Q: The target is a DUF2577 domain-containing protein from Bacillales: MSKAITELAVIIKNGGNTNAENNTADTNAFAGFYVGTVEAAPPEIKVRLSPEIILYNDNLIISAAVLKEYEREFEIFDAEIQFTDSDCGQTNVAGQYPHSHTIESLNVDSSTLKAKGKLKWTDELKKGDKVILVPAQNENLYILIEKAVEL

The starting design is an 86-residue minibinder: QGYDFNLFPLILYLISQKLSSKDKESKDFYKLLLRFINKFFKKGFSKDKKKNKKFAKVLAKGIKDFKEGKMSIEEIEKILEKILNQ

A model of the two together, with the target as the first chain:
């Protein structure tokens, strides 16, 4: 049994090919990316790898970036913001003779611009989506990295 | 490290062998093995290191014996069913 597993590991690493030129391509049997199709969305995800193989929750580590409600903090500094056109808003009413002005353009100086907040992902995995998978070396897991689109 | 045998390299190998097989018997054999791996995953056994290792050993021997003509698809199927039902 142990010898058979060792021989199989060699065959898998070489892709079952004994030709040296093809053997360099055959190491792809362990490496490289795979494209799966989402057949059921989270929380009980199903990802089809082949006509025979479906990956389930226990087979996947999913990048937070492809899940709905993932939040990422951000900070903007050393940036310039320019607003042009008639919808830049208007000032508050102020002054001894109260009035306001339409803001035709707004330029925020980069030396004073600071903004921070949270981005929340509103995208979600849906049935039919293509996803990029990488096999984890151990624990029989695939890492679901990102959505993919066929052009 | 604590890791046991990983079935995913075997899955990729079996998919490749199924797609490249030209005779129906070999193609049916690789389909059978892939379907048993799927049943193994569906039962949630992929995290059970002991069952995972045992299943991998039976698959490895089954592939070798099938290629050498020592074991039929039906015989391998019977062994795999026994493992899944333990």
């Amino acid at each position: 049994m142990s010898k058979a597993i060792t021989e199989l590991a060699v065959i898998i690493k070489n892709g079952g090919n004994t030709n040296a030129e093809n053997n360099t391509a055959d190491t792809n049997a362990f490496a490289g990316f795979y494209v799966g199709t989402v057949e059921a969305a989270p929380p009980e995800i199903k990802v089809r790898l082949s006509p025979e193989i479906i990956l389930y929750n226990d087979n996947l580590i999913i990048s937070a970036a492809v899940l709905k409600e993932y939040e990422r903090e951000f900070e903007i500094f050393d940036a310039e913001i320019q607003f042009t056109d008639s919808d830049c808003g208007q000032t508050n009413v102020a002054g001894q003779y109260p009035h306001s002005h339409t803001i035709e353009s707004l330029n925020v100086d980069s030396s004073t611009l600071k903004a921070k907040g949270k981005l929340k992902w509103t995208d979600e995995l849906k049935k039919g989506d293509k996803v990029i998978l990488v096999p984890a070396q151990n624990e029989n897991l695939y890492i679901l990295i990102e959505k993919a689109v066929e052009l | 490290q604590g890791y046991d045998f990983n079935l995913f390299p075997l899955i990729l190998y079996l998919i490749s062998q199924k797609l490249s097989s030209k005779d129906k018997e070999s193609k049916d054999f690789y389909k059978l093995l892939l379907r048993f791996i799927n049943k193994f995953f569906k039962k949630g056994f992929s995290k059970d290191k002991k069952k995972n290792k045992k299943f991998a050993k039976v698959l490895a021997k089954g592939i070798k014996d099938f290629k050498e003509g020592k074991m039929s698809i039906e015989e391998i199927e019977k062994i795999l069913e026994k493992i899944l039902n333990q």

How does it sit on the target?

A: Binder N6 and L7 hydrogen-bond to the target's A136–N140 loop. Along helix 1, F8 lies against target L55, N140, L141 and Y142, and K18 forms a salt bridge with target E52. Helix 2 follows the target from E52 to N59, and helix 3 reaches target L8 and N140. All structures and binding changes here are computed, with none confirmed by measurement.

Q: The first round swaps in N38D. Is that variant predicted to be the better binder?

A: No, predicted worse. On helix 2, N38 rests against target E52 and I53 and hydrogen-bonds to the backbone of target I54. With aspartate, no reliable pose emerges. It cannot donate a side-chain hydrogen bond and brings negative charge near target E52, either of which could hurt.

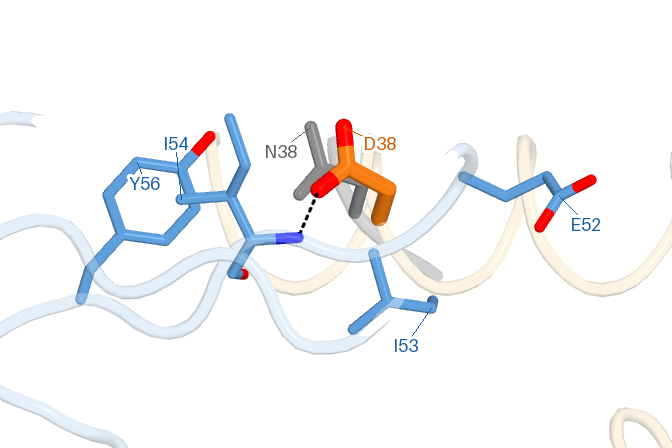
N38D beside target E52, I53, I54 and Y56, with the old side chain gray, the new one orange and target residues blue. Dashes in these pictures mark polar contacts in a single prediction; some don't hold up in repeat predictions, and the text doesn't count them.

Q: Does I11F+L12Y weaken binding?

A: Yes, greatly, in the prediction. On helix 1, I11 grazes target L49 and I53, while L12 meets target Y34. The variant cannot be placed with confidence. Two aromatic rings may crowd this face, though neither can be blamed individually.

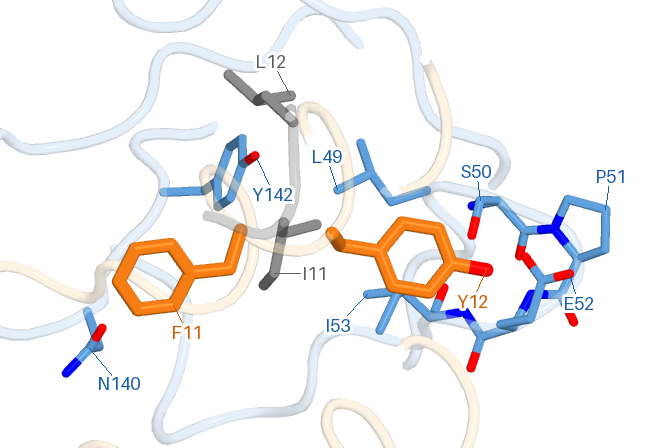
I11F+L12Y with target L49, S50, I53 and Y142, laid onto the earlier design's pose.

Q: Does R35E weaken or strengthen binding?

A: Neither; predicted binding is steady. Both side chains lean from helix 2 onto target E52. Tolerating a charge reversal suggests that this contact owes little to charge. The starting sequence remains the working design.

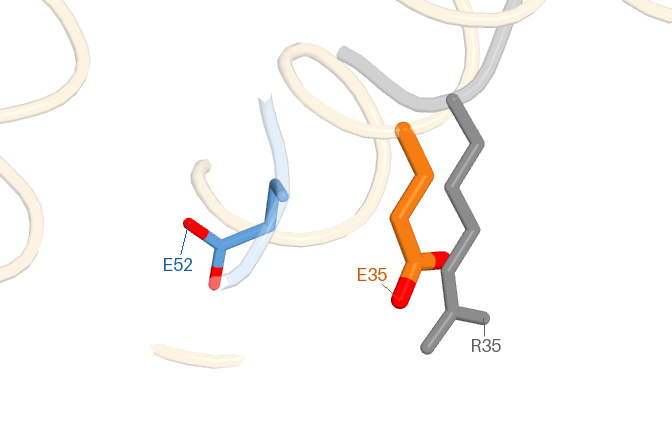
R35E beside target E52.

Q: Is F8T predicted to bind better?

A: Yes, far better, and it becomes the working design. Threonine gives up the ring's contacts with target L55, N140 and L141, keeps target Y142 and adds target P135. Binder F5 gains target E139, while binder N6 stops packing against target Q137. A small polar side chain probably fits more comfortably where helix 1 meets this loop.

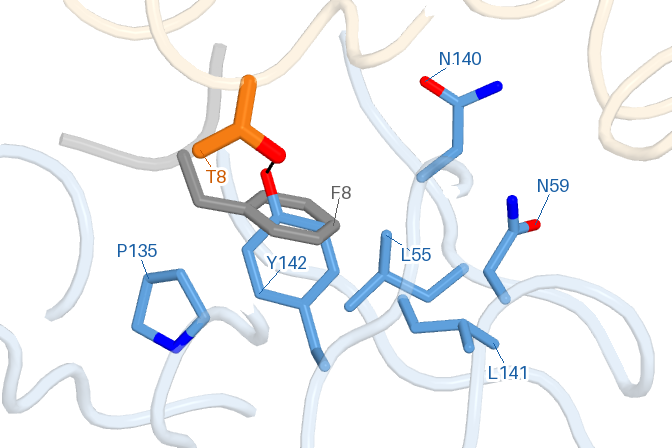
F8T among target L55, P135, N140, L141 and Y142.

Q: Does K67F weaken binding?

A: No, computed binding looks unaffected. K67, on helix 3, has no lasting target contact, whereas phenylalanine reaches target I5. The pose shifts, bringing binder Y13 onto target L8 but breaking binder N6's hydrogen bond to target A136. Gains and losses may cancel, and the swap is dropped.

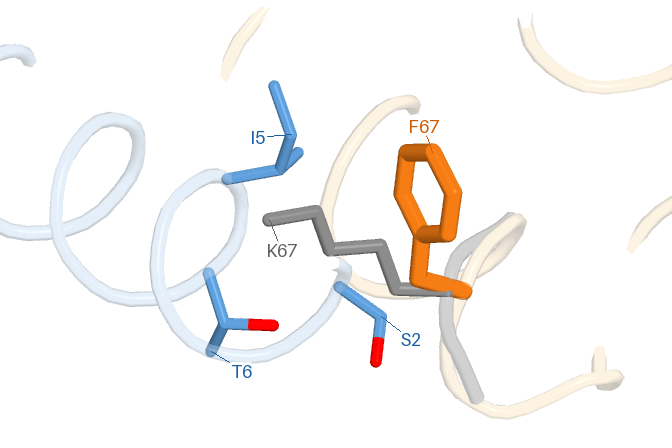
K67F near target S2, I5 and T6, with the old binder laid onto the new pose.

Q: Does K31F weaken or strengthen binding?

A: It weakens predicted binding sharply. K31, on helix 2, only brushes target E52, yet the variant has no dependable pose. Lysine may suit the acidic surroundings, but so faint a contact doesn't explain the size of the loss.

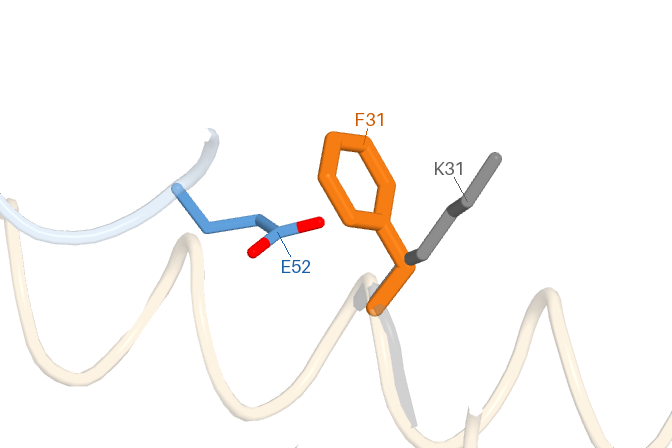
K31F beside target E52, laid onto the earlier design's pose.

Q: Is I15L expected to be the better binder?

A: No, predicted comparable, so it isn't kept. I15, on helix 1, sits against target S50, while leucine only skims target S50 and E52. The differently branched side chain seems tolerable despite its looser contact.

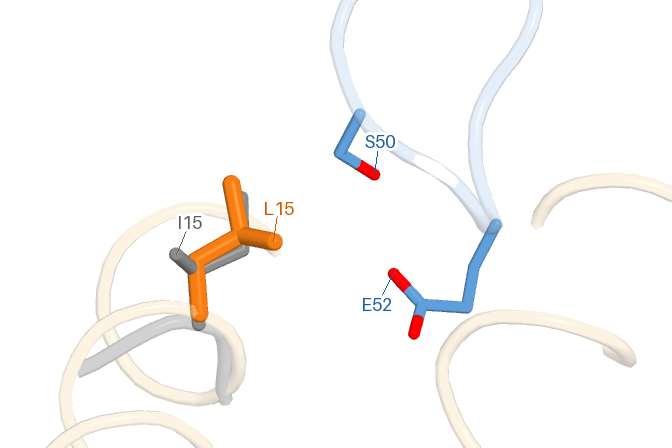
I15L near target S50 and E52, with the old binder laid onto the new pose.

Q: Does N38R weaken binding?

A: Yes, the predicted loss is large. Asparagine fits against target E52 and I53 and bonds to the target's I54 backbone, but arginine yields no trustworthy pose. Since both charges fare badly, the site probably favors a compact, neutral amide.

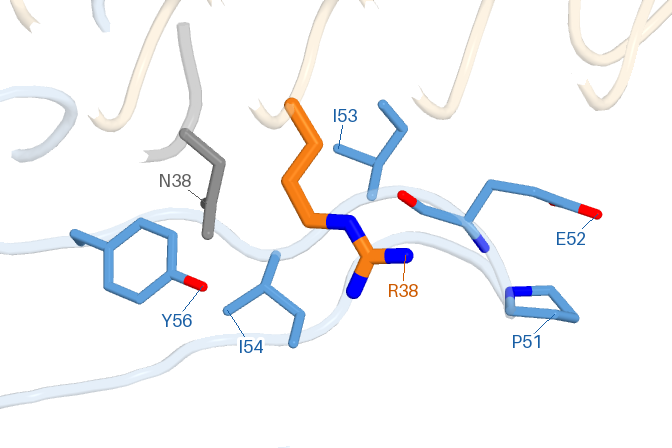
N38R beside target P51, E52, I53, I54 and Y56.

Q: Does T8S weaken or strengthen binding?

A: Neither; modelled binding holds steady, and T8 stays. Serine loses target P135, still touches target Y142, and hydrogen-bonds to the backbone of target L141, while its own backbone bonds to target Y142. Helix 1 gains contacts with target I53, Y142 and F30, but binder F5 leaves target E139. Either small hydroxyl side chain seems to serve.

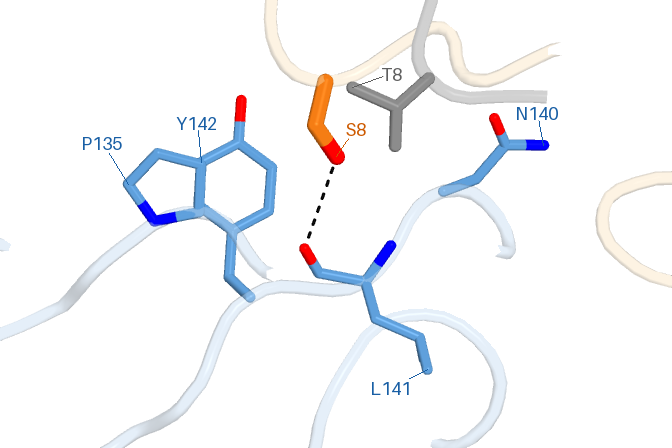
T8S among target P135, N140, L141 and Y142.

Q: Is F5I+F41N predicted to bind better?

A: No, predicted far worse. In the binder's opening loop, isoleucine loses F5's contact with target E139. On helix 2, F41 spans target Y56, N59 and N140, whereas asparagine only hydrogen-bonds to target N59. The pose shifts, with binder Y3 and D4 meeting the target's I12–G15 stretch, and binder N6 and L7 losing bonds to target A136 and N140. This round cannot separate the two swaps.

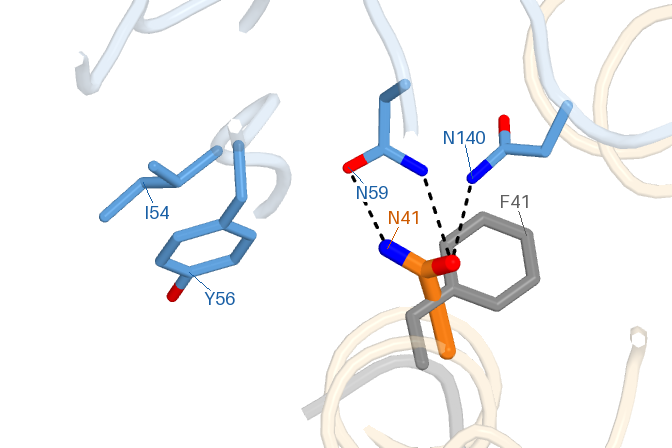
F41N near target Y56, N59 and N140, with the old binder laid onto the new pose.

Q: Does L7A weaken binding?

A: Yes, severely, by prediction, leaving no convincing pose. L7 bonds to target N140 through its backbone, which alanine could also do, so the contact doesn't explain this. Leucine may help hold the start of helix 1 in place.

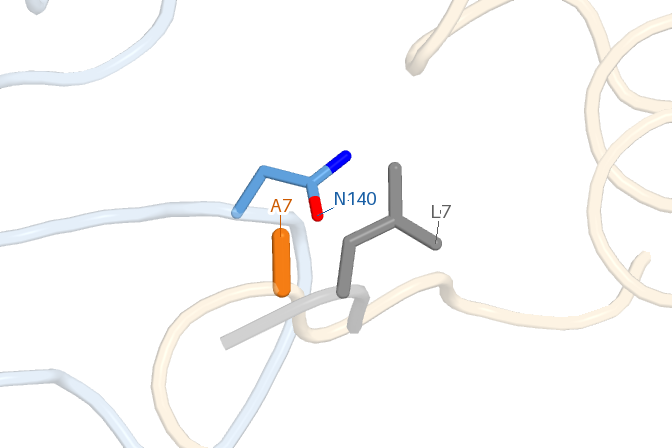
L7A beside target N140, laid onto the earlier design's pose.

Q: Does L34M weaken or strengthen binding?

A: It weakens computed binding. Both side chains lie against target E52 and I53, but binder N38 loses target E52 and binder F5 loses target E139. The longer, more flexible methionine may seat helix 2 less precisely.

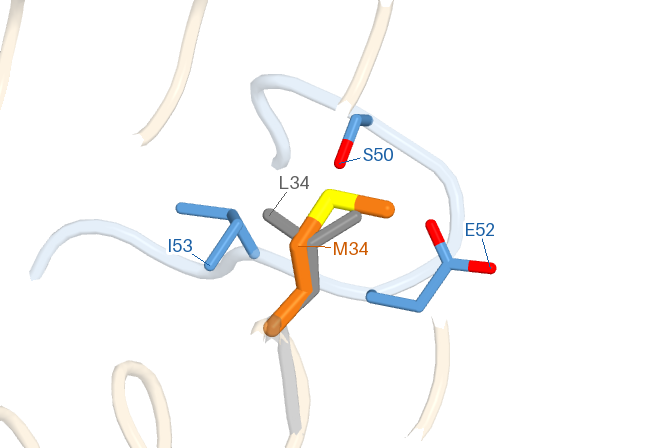
L34M near target S50, E52 and I53, with the old binder laid onto the new pose.

Q: Is S16K+S26D predicted to be the better binder?

A: Yes, predicted better, and both swaps join F8T in the working design. Neither serine touches the target consistently. K16 now reaches from helix 1 to target F30, perhaps laying its hydrocarbon stem on the ring, and binder F5 gains a backbone-to-backbone hydrogen bond with target E139. D26, on helix 2, makes no lasting contact but could act indirectly, so the credit belongs to the pair.

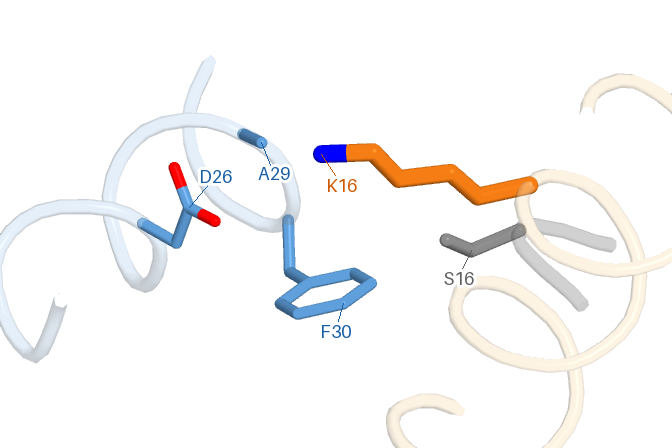
S16K near target D26, A29 and F30, with the old binder laid onto the new pose.

Q: Does I15L+R35Y weaken binding?

A: Yes, modelled binding falls steeply. I15 rests on target L49 and S50, and R35 on target E52, but the variant's placement is uncertain. I15L alone is tolerated in an earlier round, which casts suspicion on the bulky tyrosine or the combination, though the working design has also changed.

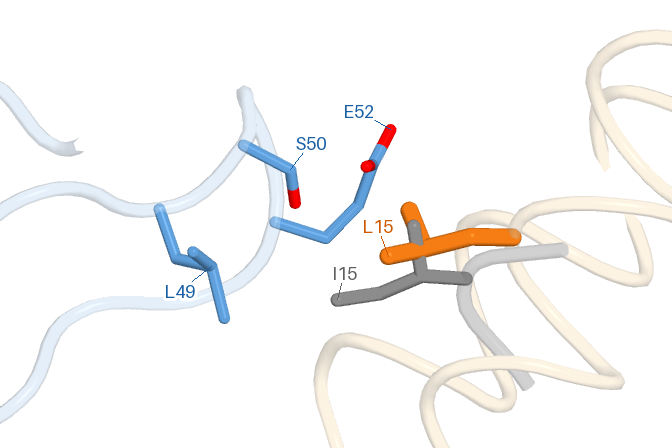
I15L beside target L49, S50 and E52.

Q: Does N6Y weaken or strengthen binding?

A: It is predicted to weaken it greatly. N6, just before helix 1, hydrogen-bonds to the backbone of target A136 and Q137 and touches target N138. Tyrosine lies against target I5 and L8 instead. Binder F5 and T8 lose their bonds to target E139 and Y142. New contacts, including a bond from binder T8 to the target's E139 backbone, apparently cannot replace the amide's hold on the loop.

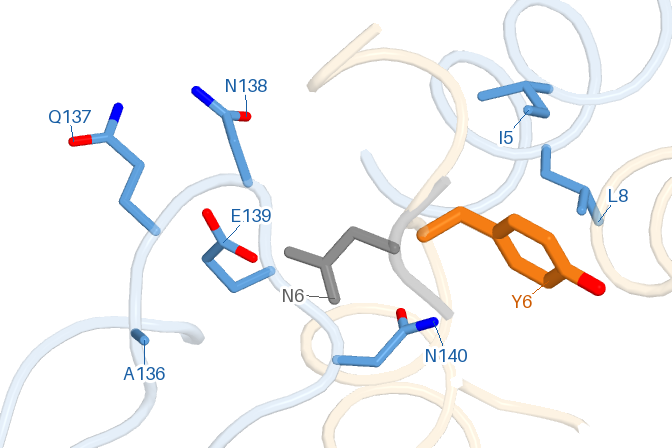
N6Y with target I5, L8 and A136 through N140.

Q: Is F41L+A60L expected to bind better?

A: No, predicted worse. L41 keeps target Y56 but loses target N59 and N140. On helix 3, L60 extends alanine's contact with target L8 to target A9 and I12. The binder's opening loop gains target I12 and N14 while losing bonds to target A136 and E139. The added packing seems not to cover the losses, though neither swap is isolated.

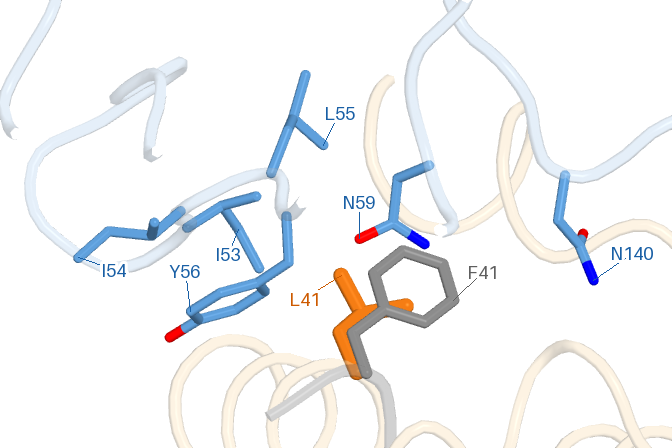
F41L among target L55, Y56, N59 and N140.

Q: Does F41N alone weaken binding?

A: Yes, drastically, in the prediction. Without the ring across target Y56, N59 and N140, no reliable pose is found. This isolates position 41 and suggests that a small polar group cannot replace a broad hydrophobic surface there.

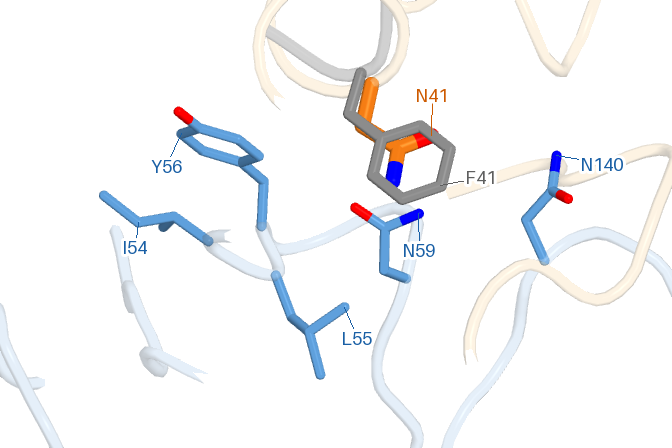
F41N near target Y56, N59 and N140, laid onto the earlier design's pose.

Q: Does F41V+K67Y weaken or strengthen binding?

A: It weakens predicted binding by a wide margin and leaves the pose unresolved. Valine is probably too short to cover target Y56, N59 and N140 as F41 does. Binder K67 has no regular partner and tolerates phenylalanine, so F41V is the likelier cause, although the pair doesn't prove it.

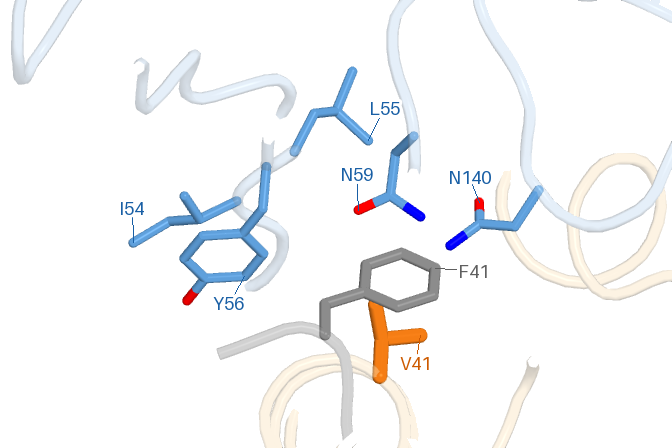
F41V among target L55, Y56, N59 and N140.

Q: Which design comes out best overall?

A: The one carrying F8T+S16K+S26D, which has a confidently modelled interface and is predicted to bind far better than the start: QGYDFNLTPLILYLIKQKLSSKDKEDKDFYKLLLRFINKFFKKGFSKDKKKNKKFAKVLAKGIKDFKEGKMSIEEIEKILEKILNQ

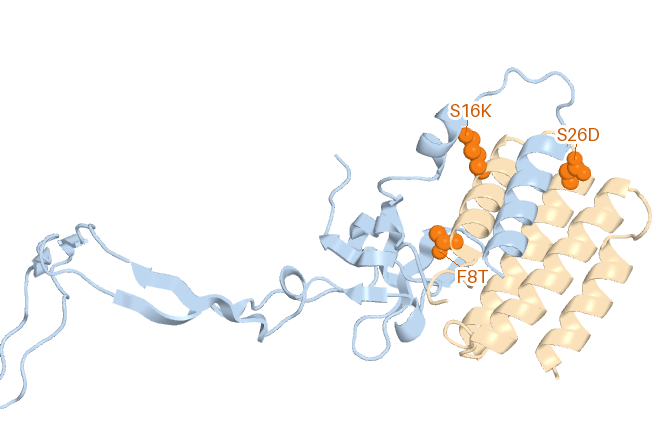
The whole final complex, with the target pale blue, the binder pale orange and the side chains changed by F8T+S16K+S26D as orange spheres.

Q: What does this target want from a binder?

A: The predictions favor hydrogen bonds to the target's A136–N140 loop, made by binder N6 and the backbones of binder F5 and L7. Beside them, binder position 8 does best with threonine or serine against target Y142. On helix 2, they favor leucine at 34 against target E52 and I53, a neutral amide at 38 for the target's I54 backbone, and phenylalanine at 41 across target Y56, N59 and N140. Binder K16, resting on target F30, is favored together with binder D26.

They argue against large rings at binder positions 6 and 8, charge at 38, smaller side chains at 7 and 41, phenylalanine at 31, and the pairs I11F+L12Y and I15L+R35Y. Extra hydrophobic contact near the target's N-terminus brings no predicted gain in variants that also give up hydrogen bonds to the target's A136–N140 loop.